# Redesigning a minibinder against NADH dehydrogenase assembly factor 3

The target is canine NADH dehydrogenase [ubiquinone] 1 alpha subcomplex assembly factor 3, and the binder has 79 residues. All structures and binding outcomes here are computed, not measured.

Target sequence: MDVTPIIYANQNVITGYGKGKFFINDNIYLGSHIIFPNKIISYLNLNISNLENIIELLDETLDIVLIGTGKDHIFLPNEVKDNFLKRGFNLEHMSTGAVCRTYNILLYEGRNVCAALISL

Starting binder: MIIDGIKVRLVRNNETGKIGLQVEKDGKKKYLFPKDEEEAKMLKEYAKLRDKSIDIESNYDLLEKLKEFFRKLAKKYLN

The site comprises the target's N-terminal segment, a strand region around T15 and Y17, nearby D26, and a helix bearing C100, N104 and Y108. Initially, binder residues 9–14 run along the N-terminal segment. Binder R50 and D51, in the first helix, reach target D26 and the target helix, respectively, while binder loop 53–57 lies against target residues 14–19.

Each round modifies the current lead, the best design so far. Replacements always refer to the binder.

## Round 1: E15K, L43Y, E57L

Together, these replacements sharply decrease predicted affinity, leaving no reliable pose. Loop residue E15 only grazes target D2, and helical L43 has no lasting contact. E57 rests against target K19, so leucine may sacrifice a favorable charge pairing. The starting design remains the lead.

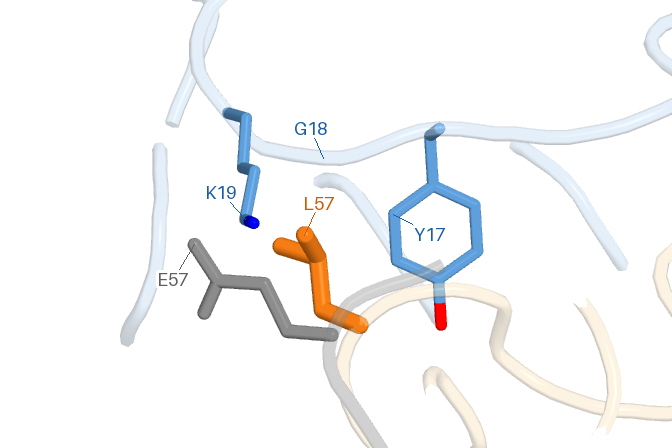
E57L overlaid on the earlier pose near target Y17, G18 and K19, with the old side chain gray, the new one orange and target residues blue. Each close-up shows one of several predicted models, with close polar atoms joined by dashes; some don't hold up in repeat predictions, and the text doesn't count them.

## Round 2: V8F, N13D, I19P

In silico, affinity declines steeply relative to the current lead, and the pose becomes uncertain. All three positions lie in strands: V8 makes no regular contact, N13 brushes target residues 1–3, and I19 packs against target I6. The effects cannot be separated.

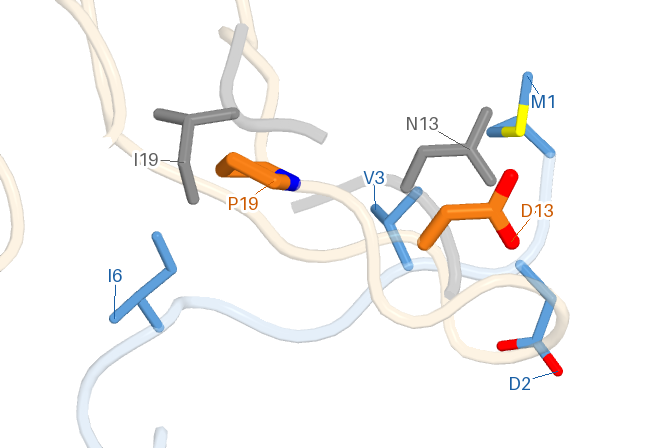
N13D and I19P with target M1, D2, V3 and I6.

## Round 3: L10P, A47L

This pair is predicted to hinder binding. Strand residue P10 retains leucine's packing and backbone hydrogen bond with target I6, and helical L47 adds packing there. Binder V11 gains target V3, but binder S53 loses its hydrogen bond to the target G16 backbone. Extra nonpolar contact may not compensate for a disturbed loop.

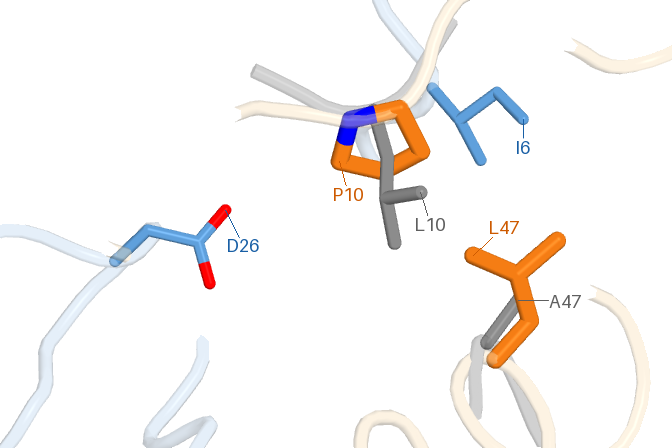
L10P and A47L with target I6 and D26.

## Round 4: K7R, V8F, I54M

Modelling places this variant below the current lead. R7 just reaches target N27, F8 makes no stable contact, and M54 preserves the loop's backbone bonds to target T15 and Y17. Binder R9 leaves target P5, while binder S53 gains target R101 but again loses its G16 bond, suggesting a small, unfavorable loop shift.

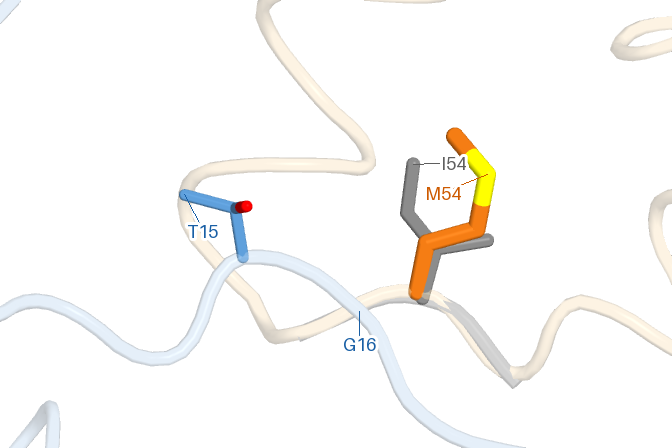
I54M with target T15 and G16.

## Round 5: K7R, N13D, I54M

Predicted affinity falls far below the lead's, with no dependable pose. The only difference from round 4 is N13D in place of V8F. Since round 2 also contains N13D, suspicion falls on it, although asparagine's faint contacts explain little.

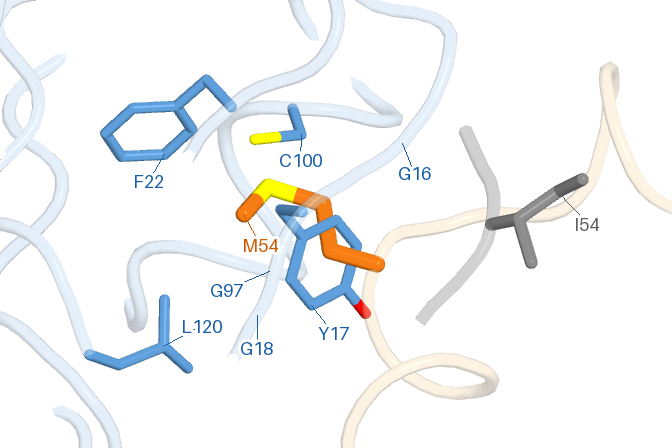
I54M overlaid on the earlier pose near target G16, Y17, G18 and C100.

## Round 6: I54F, L62E

This set greatly underperforms the current lead in prediction and cannot be placed confidently. I54 binds through its backbone, which a bulky ring might displace. L62, in the second helix, has no persistent target contact, but a charge there could disturb the binder's fold.

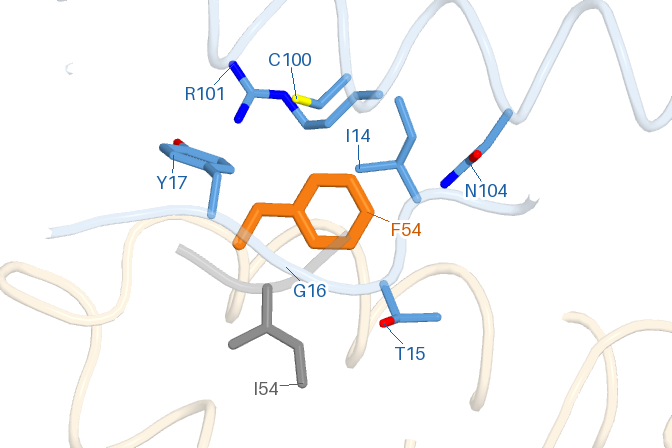
I54F with target T15, Y17, C100 and N104.

## Round 7: N13R, N14R, R50Q

These changes strongly decrease modelled affinity, and no reliable pose emerges. Beside the altered N13, loop residue N14 originally hydrogen-bonds to target D2 and T4. R50 bonds to the target I6 backbone, packs against T15 and forms a salt bridge with D26. Neutral glutamine cannot supply that bridge, one plausible cause.

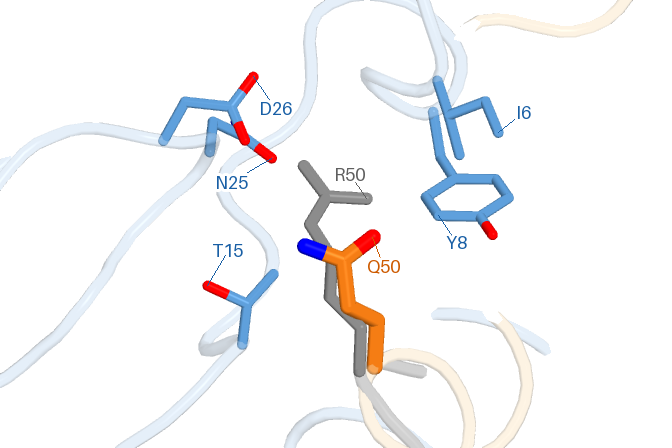
R50Q overlaid on the earlier pose near target I6, T15 and D26.

## Round 8: V8F, L10P, S58D

Computed affinity improves, and this variant becomes the lead. Neither F8 nor helical D58 holds a target contact, and P10 gives up leucine's interactions with target I6. Binder R9, V11 and D51 also lose contacts with target P5, T4 and Y108, respectively. These losses do not explain the gain. V8F and L10P both appeared in poorer variants, so context evidently matters.

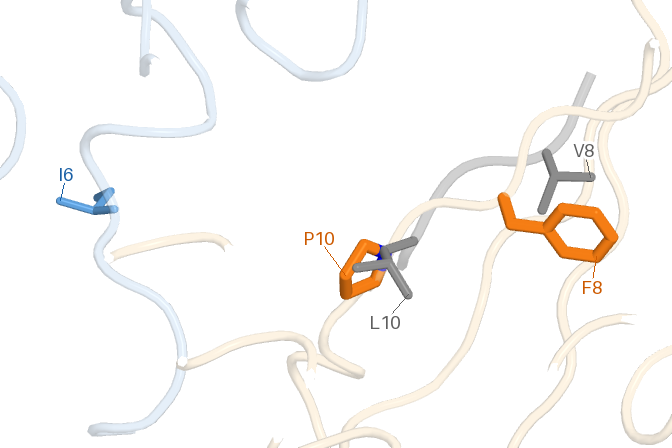
L10P and V8F with target I6.

## Round 9: K7R, R9T

These strand replacements are predicted to help binding, and both are carried forward. K7 only skims target N27, whereas R7 hydrogen-bonds to it and to the target N25 backbone, a role suited to arginine's several donors. T9 drops R9's marginal contacts, and binder I2 now packs against target D26 and N27. The shorter threonine may make room, as K7R brought no such bonds in round 4.

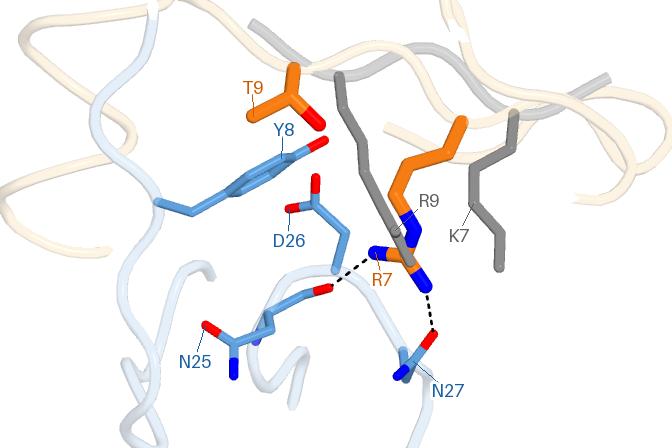
K7R and R9T with target Y8, N25, D26 and N27.

## Round 10: Q22L, D51M, D55F

Prediction puts this variant far below the current lead, without a trustworthy pose. Strand residue Q22 has no steady contact, D51 hydrogen-bonds through its backbone to target N104 and Y108, and D55 packs against target Y17. Three new hydrophobic side chains may disturb this arrangement.

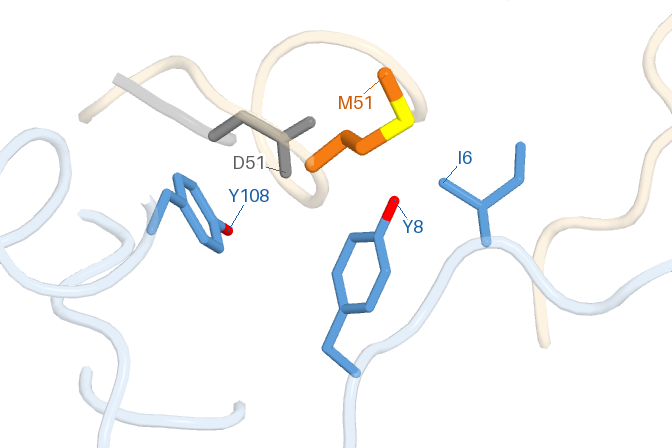
D51M with target I6, Y8 and Y108.

## Round 11: I2T, E15R

Expected affinity drops sharply, and the pose is unresolved. I2, in the first strand, packs against target D26 and N27, and smaller, polar threonine may cover them less well. E15 has no lasting contact, but reversing its charge also accompanied a large decline in round 1.

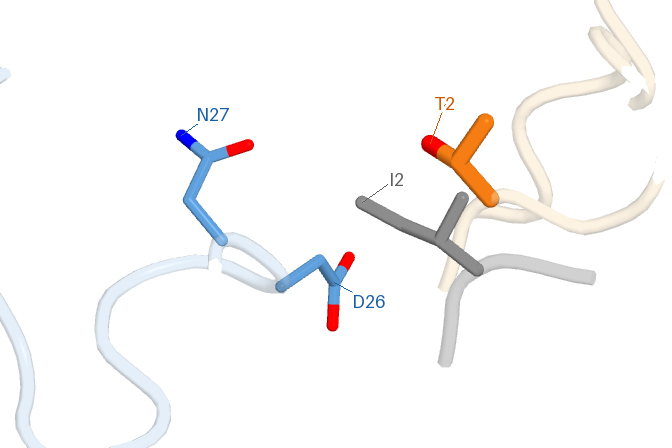
I2T with target D26 and N27.

## Round 12: M1Q, F8E, E57D

In the model, this set falls far short of the current lead and finds no convincing pose. M1 makes a backbone hydrogen bond to target D26. F8 grazes the same residue, which glutamate could repel. D57 retains the charge beside target K19 but shortens its reach.

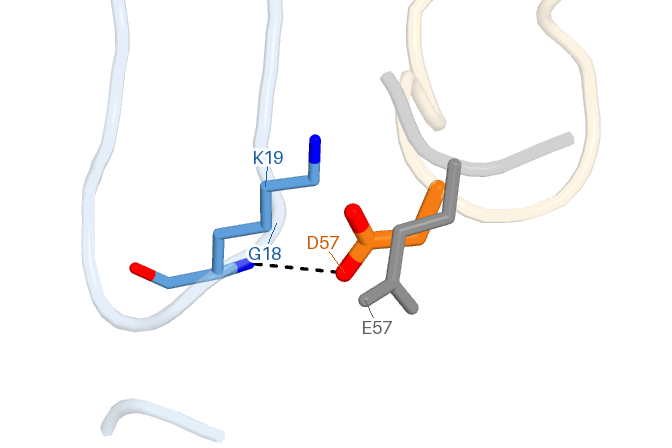
E57D with target G18 and K19.

## Round 13: I3L, Q22E, E57L

These replacements greatly reduce predicted affinity, leaving the placement uncertain. Strand residues I3 and Q22 make no regular target contact. Only E57L alters a contacting residue, again removing the carboxylate beside target K19.

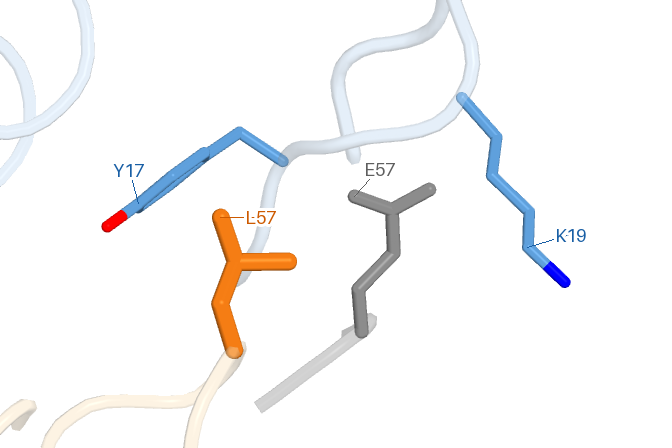
E57L overlaid on the earlier pose near target Y17 and K19.

## Round 14: E24D, R50M

In silico, affinity declines heavily, with no secure pose. E24 is a strand residue without a stable contact. Methionine might mimic R50's packing against target T15, but cannot form its salt bridge with D26. As in round 7, the lost charge is a likely contributor.

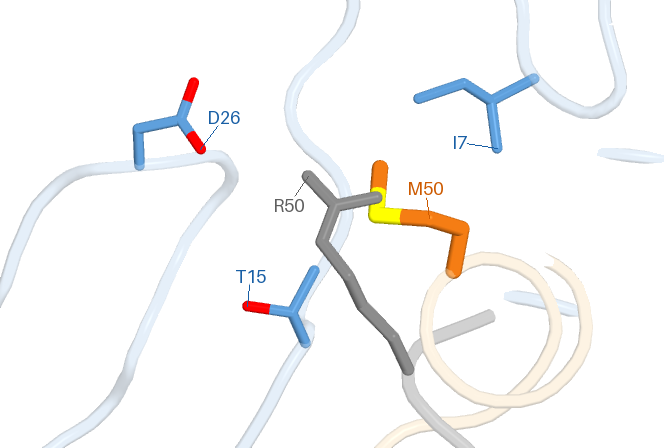
R50M with target I7, T15 and D26.

## Round 15: Q22F, D55G, E57I

This combination is predicted to hinder binding severely and yields no reliable pose. Q22 has no contact to lose, but glycine removes the side chain beside target Y17 and may loosen the loop. Isoleucine offers target K19 no opposing charge.

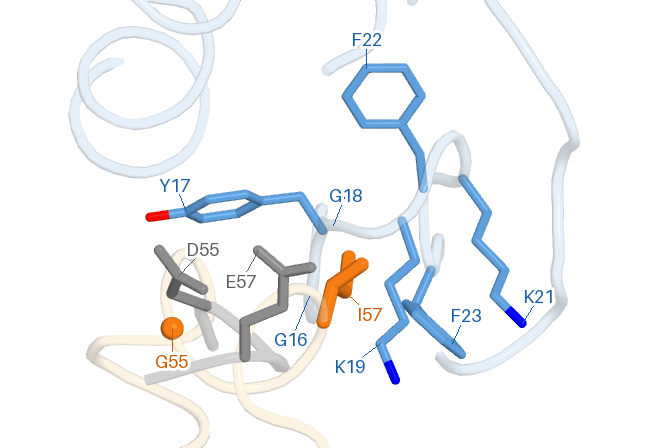
E57I and D55G overlaid on the earlier pose near target Y17, G18, K19 and F23.

## Round 16: R7M, K29P

Modelling ranks this pair far below the current lead, with an uncertain pose. Methionine cannot reproduce R7's hydrogen bonds to target N25 and N27. K29 makes no sustained contact, but proline could disrupt its strand.

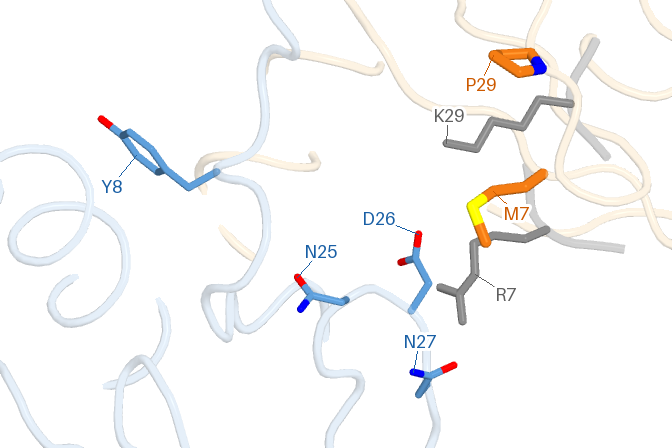
R7M and K29P with target N25, D26 and N27.

## Round 17: I3L, I19P, K75R

Predicted affinity increases, and the variant becomes the lead. Neither strand positions 3 and 19 nor helical position 75 contacts the target steadily, before or after, so contacts leave the gain unexplained. Unlike in round 2, I19 has no packing against target I6 to lose.

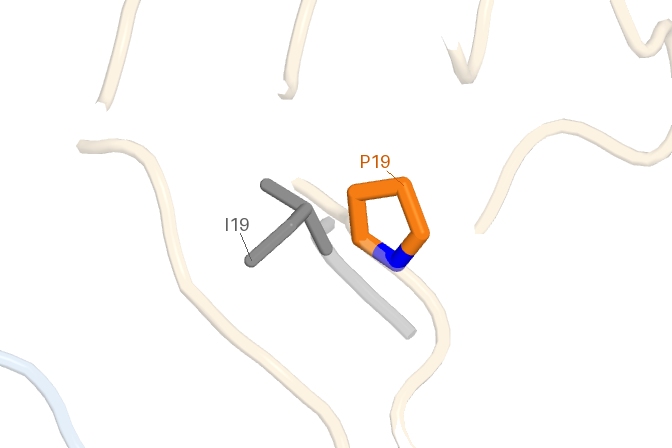
I19P, with no target residue close enough to be drawn.

## The final design

The round 17 variant is the best overall, with a confidently modelled interface and predicted binding far better than the start. It carries I3L, K7R, V8F, R9T, L10P, I19P, S58D and K75R.

Final binder: MILDGIRFTPVRNNETGKPGLQVEKDGKKKYLFPKDEEEAKMLKEYAKLRDKSIDIEDNYDLLEKLKEFFRKLARKYLN

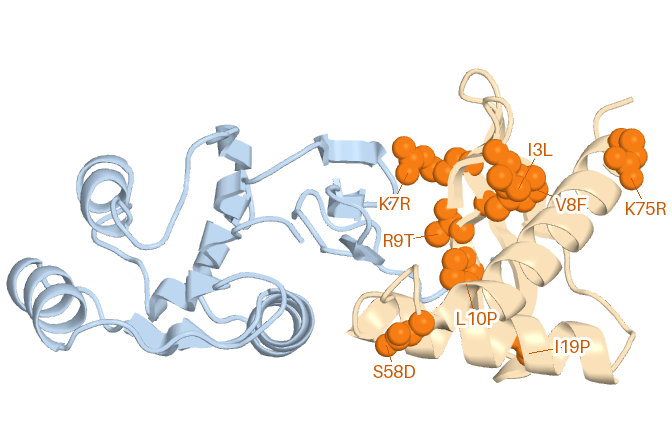
The final complex, with the target pale blue, the binder pale orange and side chains that differ from the start as orange spheres.

## What this target wants

The predictions favor an intact binder loop at 53–57. Small, polar S53 bonds to the backbone of target I14 and G16. I54 and I56 pair backbone to backbone with the target strand, and hydrophobic I56 also packs against target Y17, G18, K19 and F23. Aspartate at 55 and glutamate at 57 are preferred beside target Y17 and K19.

Around target N25–N27, the models favor positively charged R50 for the D26 salt bridge, hydrogen-bonding R7 alongside short T9, and nonpolar I2, with a backbone bond from M1. Binder D51 adds a backbone bond to target N104, while V11 and N14 retain packing against the target's N-terminal segment.

The predictions discourage removing either arginine, enlarging residue 54, or replacing E57 with a hydrophobic or shorter side chain. Because every round combines replacements, these preferences are inferences, and no single change is proven responsible.